Fitting antibody loops to nucleoid-associated protein RP866

The site on nucleoid-associated protein RP866 from Rickettsia prowazekii posed a problem of mixed chemistry. Its helices, strands and loops placed methionine, leucine and isoleucine among acidic and basic residues, so an antibody had to cover nonpolar surface without stranding charged groups away from water.

The target sequence was: MVNFNQFLKQAQSMQKKMQEAQEQMANTRYTGKAGGMLVEIIITGKGEVEKISIDESLLKTEEKEMLEDLIKVAFNDAKQKCDEDSQNSLSGALNGMSLPPGFKIPF

The starting antibody Fv was: VH: QVQLVQSGAEVKKPGSSVKVSCKASGGSFRYTYYHWVRQAPGQGLEWMGGIILLKDKADYNQRFKGRVTITADESTSTAYMELSSLRSEDTAVYYCAREPDYYDHVGGIAYWGQGTLVTVSS VL: DIVMTQTPLSLSVTPGQPASISCRSSQSLLRDFLLYRLHWYLQKPGQSPQLLIYFASNRASGVPDRFSGSGSGTDFTLKISRVEAEDVGVYYCMQELQRPSTFGQGTKLEIK

Predicted complex (target, then binder):
């Protein structure tokens, strides 16, 4: 029979695992690319842009629209990698846990 | 649809030059990196160099010691590789290949031409 | 130049059995925190090379899920869970971290 104390321990264990996953994500970096090596963007697991690298050949007036496209593509590539890794980390953190009916993950 | 169609097979004498063409269709020619890779009979793959028109000059494998010239013509969407001072050891299939389009998240050399056999014999 | 070393150089496999090919680089291929600049190609007899795996572990479009890539740092592996007759050819790993890009020597896969 599950009692309140066992439920509380399970909730505390889940909270600790989620906190550890979030800390690991904050220390993780994701690189997005566009045009091969023309534009690279590094973001953190918290979604902050850490670095933008742009090939000098794109620093011309006639390349303005292409540069804007490449930045968008590179950022979205990094974001997709970050989102996928976040999904996998959450799944791993919740694996093996028994959740009470109706309990929802707070995020 | 991306296609790379190379010029036909050539037989050359030692000391001469060969220029292989690679006609690209589909994708963005100016913003796409094109590679040249060769394969001697029964041997592995060897990267020779490449070009992206956006930049001013091609990249070369120093093992060819300045014998390779790589160019591209945007108006015809055609890349070229010229190998000079040919030797019998240059007998190989020469491939052009390209990277994915700039908007694609795929890596590596995704598209390859059919190859051009260059035979160097006296 | 970054040296790529493949083992084995030749592999003979009974159809339906697994196969594994190793690739080792002379230096780490990590450019970005989780991105390894390592790709795998298959060259079937009489054909141009075709991309199988990019960035160490991602299958290229149209590549069956029996192919998988793994590894990190300097050590990478291509696995085929069940070899089929159409898998015959030469497998190459390639690094894209530094130019010149370099290939492994190739691993010839045969059906016995």

All structures and binding effects described here were computed, with each outcome judged from a predicted complex and none measured. Numbering runs sequentially along each chain. Antibody residues are marked heavy or light, and all others belong to the target. Each mutant was compared with the template, the best design up to that point, beginning with the starting Fv.

Tyrosine in place of light Arg37, in CDR-L1, left predicted binding about the same. The arginine had formed a salt bridge with Glu40 while lying near the similarly charged Lys33. Tyrosine instead hydrogen-bonded to Lys33 and rested against Met37, but the bridge from light Arg31 to Glu40 also disappeared. These changes may have cancelled, and the template was kept.

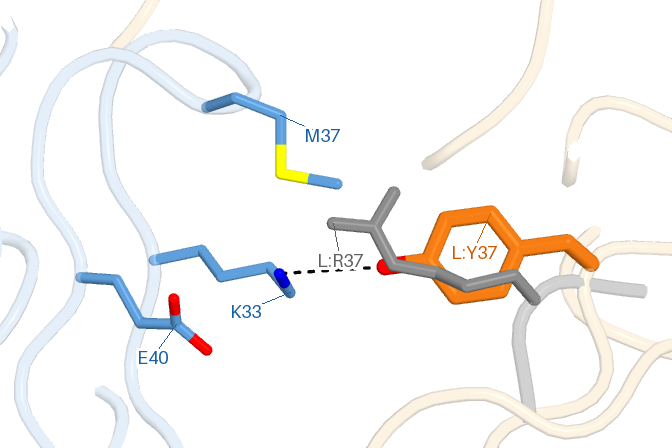
Tyrosine (orange) in place of light Arg37 (gray), with target Lys33, Met37 and Glu40 (blue). Throughout, dashed lines are the polar contacts of just the one model drawn; the text counts only contacts that most of the models share.

Glutamate in place of heavy Tyr31, in CDR-H1, caused a large predicted loss. The tyrosine had hydrogen-bonded to Glu63 and lain against both that residue and Met66, whereas the mutant could not be placed reliably. Removing the ring and bringing an acid toward Glu63 probably both contributed.

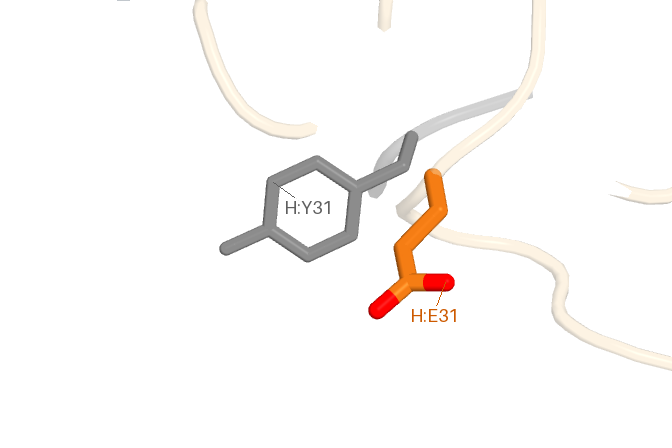
Glutamate in place of heavy Tyr31, with the template overlaid on the new pose and no target residue within drawing range.

Methionine in place of light Phe33, in CDR-L1, made little difference in silico. The ring's contacts with Arg29 and Ile42 vanished, as did that of light Arg31 with Met37, and methionine found no consistent partner. The contacts did not explain this tolerance, and phenylalanine stayed.

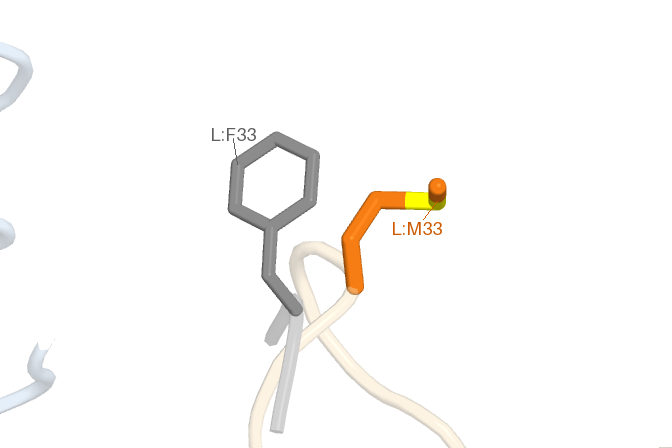
Methionine in place of light Phe33, with the template overlaid on the new pose and no target residue near enough to show.

Serine in place of heavy Lys57, in CDR-H2, was predicted to be neutral and was not adopted. Neither side chain made lasting contact with the target.

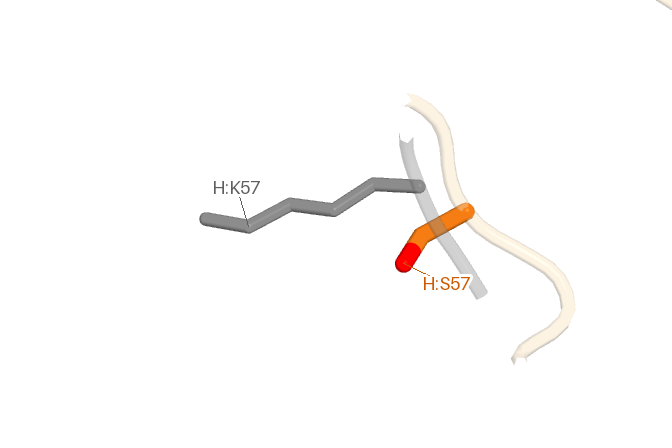
Serine in place of heavy Lys57, with no target residue near enough to show.

With histidine in place of light Leu34, in CDR-L1, predicted binding hardly changed. Leucine had only grazed Thr28 and Arg29. Histidine settled more closely against Arg29, but this brought no evident advantage, and the template stood.

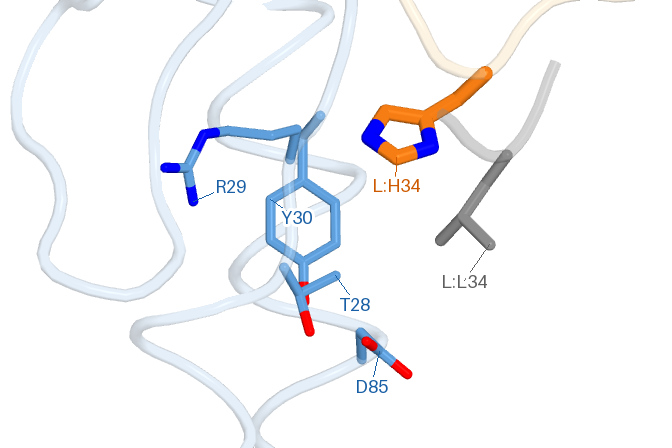
Histidine in place of light Leu34, beside target Thr28, Arg29, Tyr30 and Asp85.

Glutamate in place of heavy Tyr102, in CDR-H3, together with valine in place of light Leu34, was predicted to weaken binding. The tyrosine had covered Met66 and Leu70, while the leucine had been peripheral. No dependable pose emerged for the mutant. A charge facing nonpolar helix surface was a plausible cause, although the two replacements were not separated.

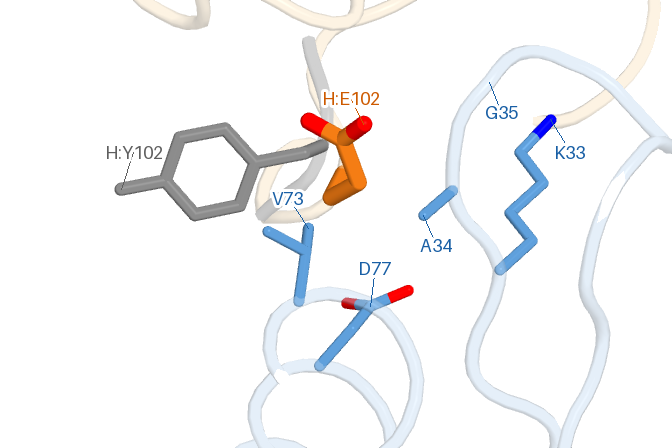
Glutamate in place of heavy Tyr102, with the template overlaid on the new pose, near target Lys33, Gly35, Val73 and Asp77.

A mutant with methionine in place of heavy Tyr102 and phenylalanine in place of heavy Tyr103 roughly matched the template in silico. Methionine kept Met66 and made a backbone hydrogen bond with Gly35. Phenylalanine spread over Met66, Asp69, Leu70 and Val73, where its predecessor had merely brushed Val73, while light Arg31 lost contact with Met37. The pair seemed to share out the helix surface differently, and neither was retained.

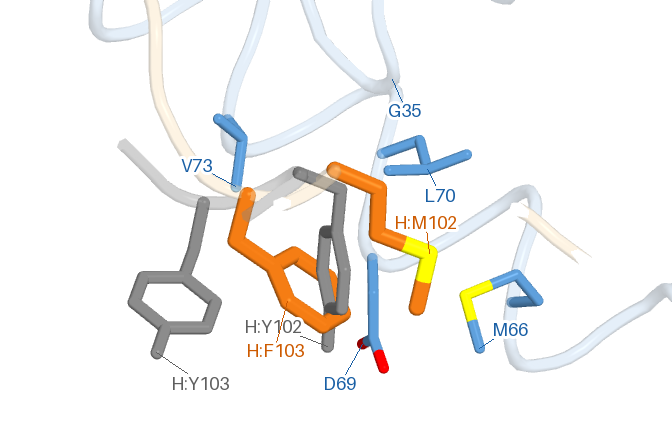
Methionine and phenylalanine in place of heavy Tyr102 and Tyr103, with target Gly35, Met66, Asp69, Leu70 and Val73.

Aspartate in place of heavy Gly107, in CDR-H3, gave a predicted gain. Glycine had made no consistent contact, and aspartate just reached Lys33. Opposite charges attract without tight packing, which may explain the benefit of so light a contact. This mutant became the template.

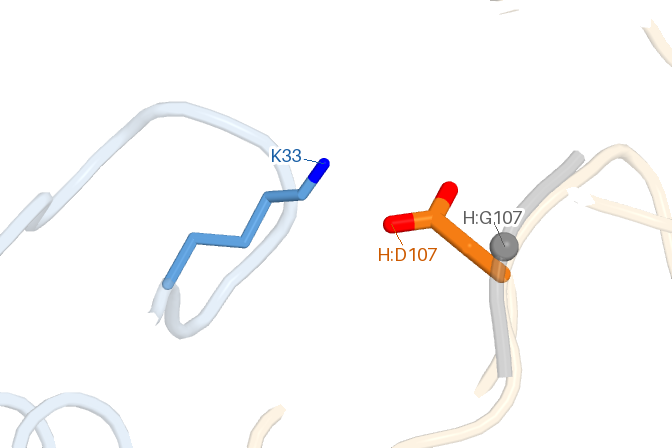
Aspartate in place of heavy Gly107, with target Lys33.

Methionine in place of heavy Tyr102, now with glutamine in place of light Phe55 in CDR-L2, had no clear effect on predicted binding. Methionine preserved the contacts with Met66 and Leu70, and heavy Tyr103 gained a hydrogen bond to Asp69 and closer contact with Val73. Glutamine only skimmed Lys33 and Lys81, whereas phenylalanine had pressed against Lys33. Gains and losses perhaps balanced, and the template was unchanged.

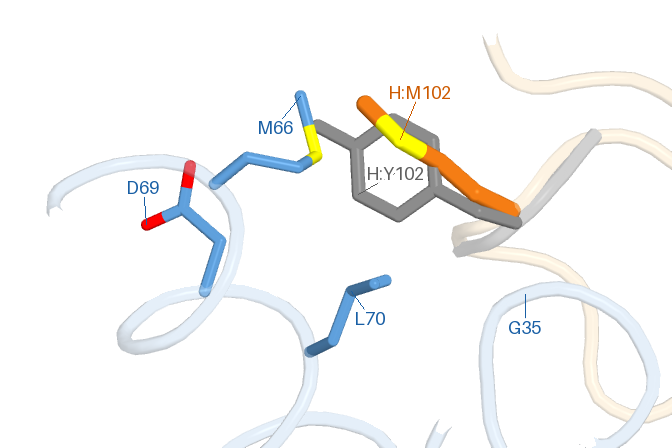
Methionine in place of heavy Tyr102, with target Gly35, Met66, Asp69 and Leu70.

Alanine in place of heavy Tyr103 was predicted to impair binding severely. The mutant had no trustworthy pose, a result that the tyrosine's marginal contact with Val73 did not explain. Since phenylalanine had been tolerated in a double mutant, a large ring here may have supported the shape of the loop.

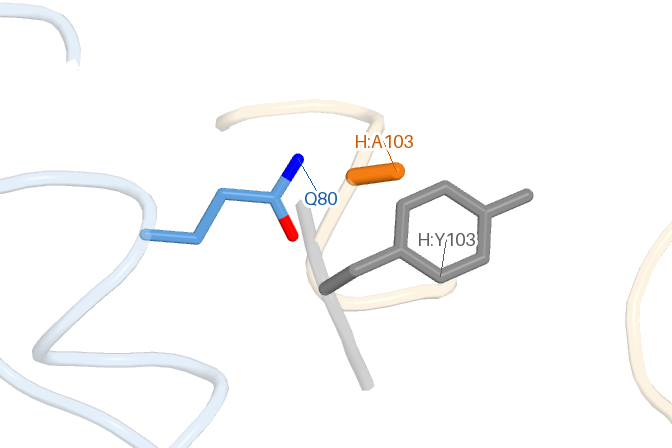
Alanine in place of heavy Tyr103, with the template overlaid on the new pose, near target Gln80.

The mutant with proline in place of heavy His105, in CDR-H3, outperformed the template in silico. Histidine had leaned on Asp77, while proline only brushed Asp77 and Lys33, so direct contact did not account for the gain. Proline restricts the backbone and may have favored a suitable loop conformation. It joined heavy Asp107 in the template.

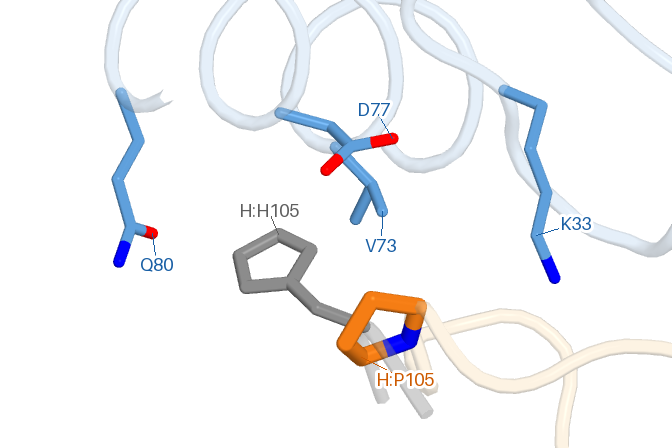
Proline in place of heavy His105, with target Lys33, Val73, Asp77 and Gln80.

Histidine in place of heavy Tyr31 was predicted to diminish binding. It kept the hydrogen bond to Glu63 and the contact with Met66, but no longer lay against Glu63. The larger tyrosine ring apparently supplied a fit that hydrogen bonding alone could not.

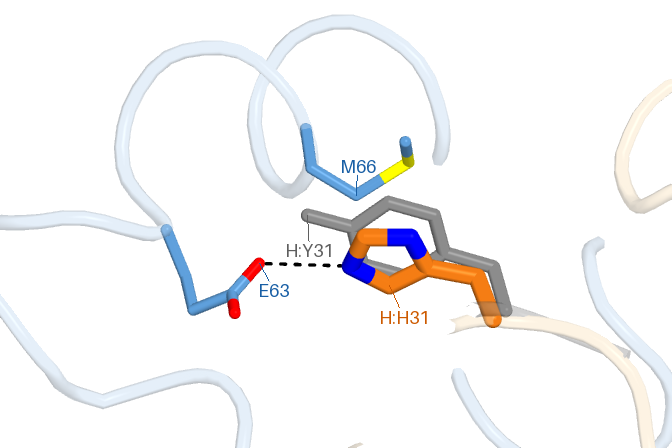
Histidine in place of heavy Tyr31, with target Glu63 and Met66.

Lysine in place of heavy Tyr102, combined with glutamine in place of heavy Val106, produced a large predicted loss. In this template, the tyrosine had covered Met66, Asp69 and Leu70 and hydrogen-bonded to Asp69 and, through its backbone, to Gly35. The valine had made a backbone hydrogen bond with Lys33. The mutant adopted a different pose, with lysine scarcely reaching Val73 and Asp77 and glutamine lacking a regular partner. Charge at heavy position 102 was again suspect, though either replacement could have been responsible.

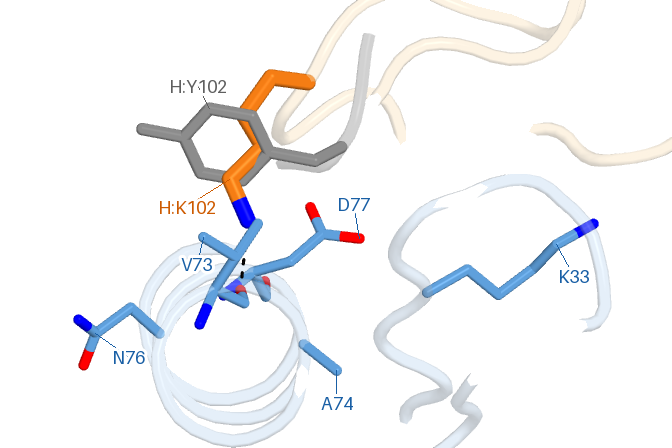
Lysine in place of heavy Tyr102, with the template overlaid on the new pose, near target Lys33, Val73 and Asp77.

With methionine in place of heavy Tyr31 and histidine in place of light Asp32, in CDR-L1, the antibody underperformed in silico. Methionine held Met66 but gave up Glu63. Histidine traded a salt bridge with Lys51 for contacts with Thr31, Glu40 and Ile42, including a hydrogen bond to Glu40. Light Phe33 lost Ile42 and light Arg37 lost its bridge to Glu40, although heavy Arg30 moved clear of the like-charged Lys60. Losing Glu63 fitted the earlier results at heavy position 31, but the light-chain changes could also have mattered.

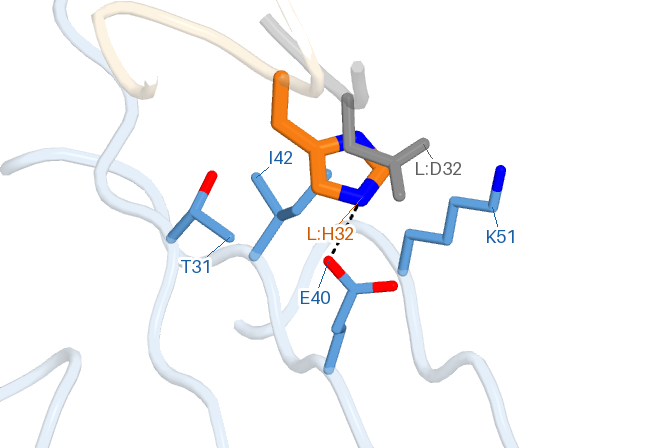
Histidine in place of light Asp32, with target Thr31, Glu40, Ile42 and Lys51.

Serine in place of light Arg31 and threonine in place of light Tyr36, both in CDR-L1, were together predicted to strengthen binding. The arginine's salt bridge to Glu40 was lost, and neither the old tyrosine nor the new residues engaged the target steadily, so these contacts offered no explanation. Smaller side chains may have let the loop settle differently. Neither could be credited alone, and both entered the template.

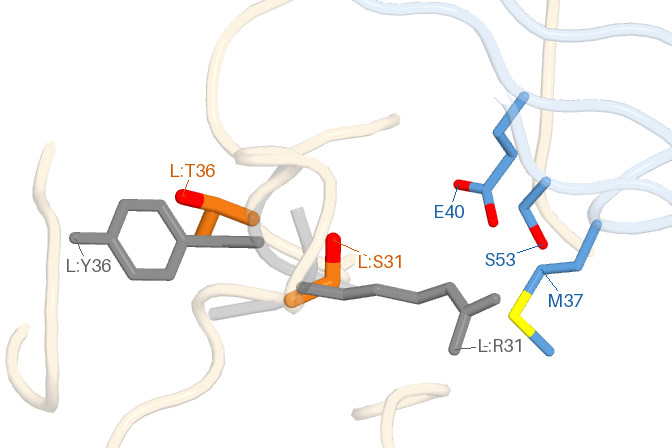
Serine and threonine in place of light Arg31 and Tyr36, with target Met37, Glu40 and Ser53.

Phenylalanine in place of heavy Leu54, in CDR-H2, brought neither a predicted gain nor a loss. It retained Leu38, Ser57 and Leu58 but lost Glu63, while heavy Lys55 met Ser57 and heavy Arg30 no longer lay near Lys60. Leucine seemed sufficient for this patch and remained.

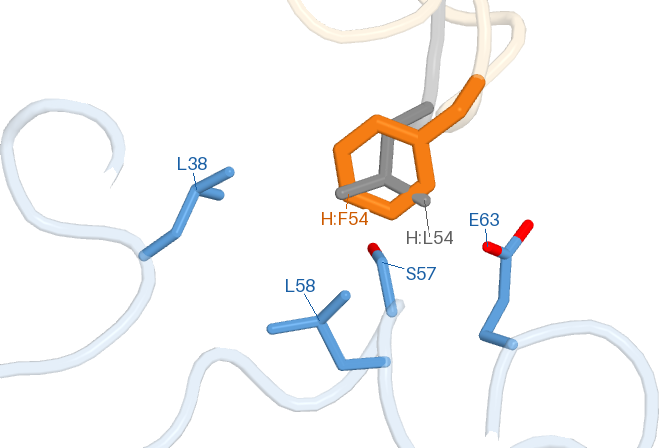
Phenylalanine in place of heavy Leu54, with target Leu38, Ser57, Leu58 and Glu63.

Serine in place of light Asp32 left predicted binding essentially level. In this template the aspartate had only glancing contact with Ile42 and Lys51, and serine made a backbone hydrogen bond with Lys51. The charge appeared dispensable here, but the replacement was not carried forward.

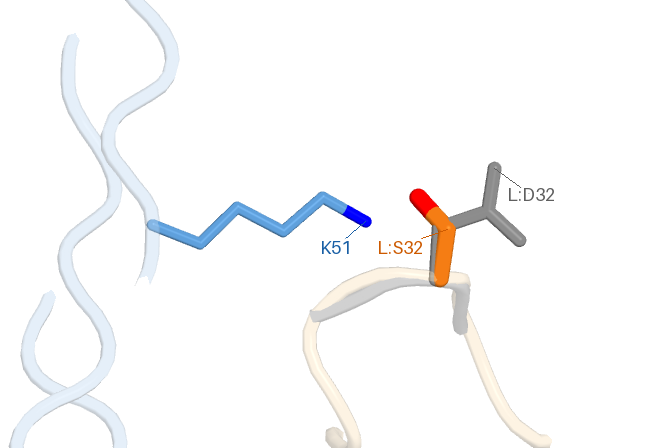
Serine in place of light Asp32, with target Lys51.

The best design therefore carried heavy Pro105 and Asp107 with light Ser31 and Thr36, and it far outperformed the starting Fv in silico. Its sequence was: VH: QVQLVQSGAEVKKPGSSVKVSCKASGGSFRYTYYHWVRQAPGQGLEWMGGIILLKDKADYNQRFKGRVTITADESTSTAYMELSSLRSEDTAVYYCAREPDYYDPVDGIAYWGQGTLVTVSS VL: DIVMTQTPLSLSVTPGQPASISCRSSQSLLSDFLLTRLHWYLQKPGQSPQLLIYFASNRASGVPDRFSGSGSGTDFTLKISRVEAEDVGVYYCMQELQRPSTFGQGTKLEIK

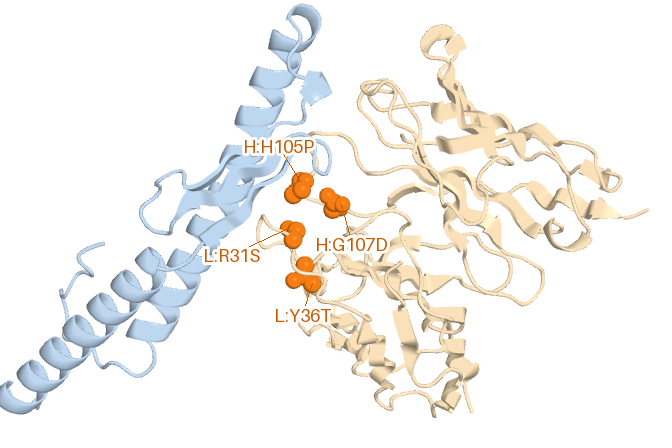
The final complex, with the target pale blue, the antibody pale orange and the side chains that differ from the start as orange spheres.

In this confidently modelled complex, the predictions favored large, uncharged side chains against the target's helical surface. Heavy Tyr31 engaged Glu63 and Met66, heavy Tyr102 covered Met66, Asp69 and Leu70, and heavy Tyr103 met Val73. Methionine at heavy position 102 and phenylalanine at 103 were tolerated in double mutants. Nonpolar heavy Ile52 and Leu54 covered Leu38, while light Phe33, though replaceable in the starting design, now lay broadly across the strands, flanked by light Leu34 and Leu35.

Complementary charges surrounded these patches, pairing heavy Arg30 with Glu63, heavy Lys55 with Asp55, heavy Asp107 with Lys33 and light Arg37 with Glu40. The predictions also favored proline at heavy position 105, between residues making backbone hydrogen bonds with Lys33, and small polar residues at light positions 31 and 36 taken together. They argued against giving up heavy Tyr31, stripping the ring from heavy position 103 and, less certainly, placing either charge at heavy position 102.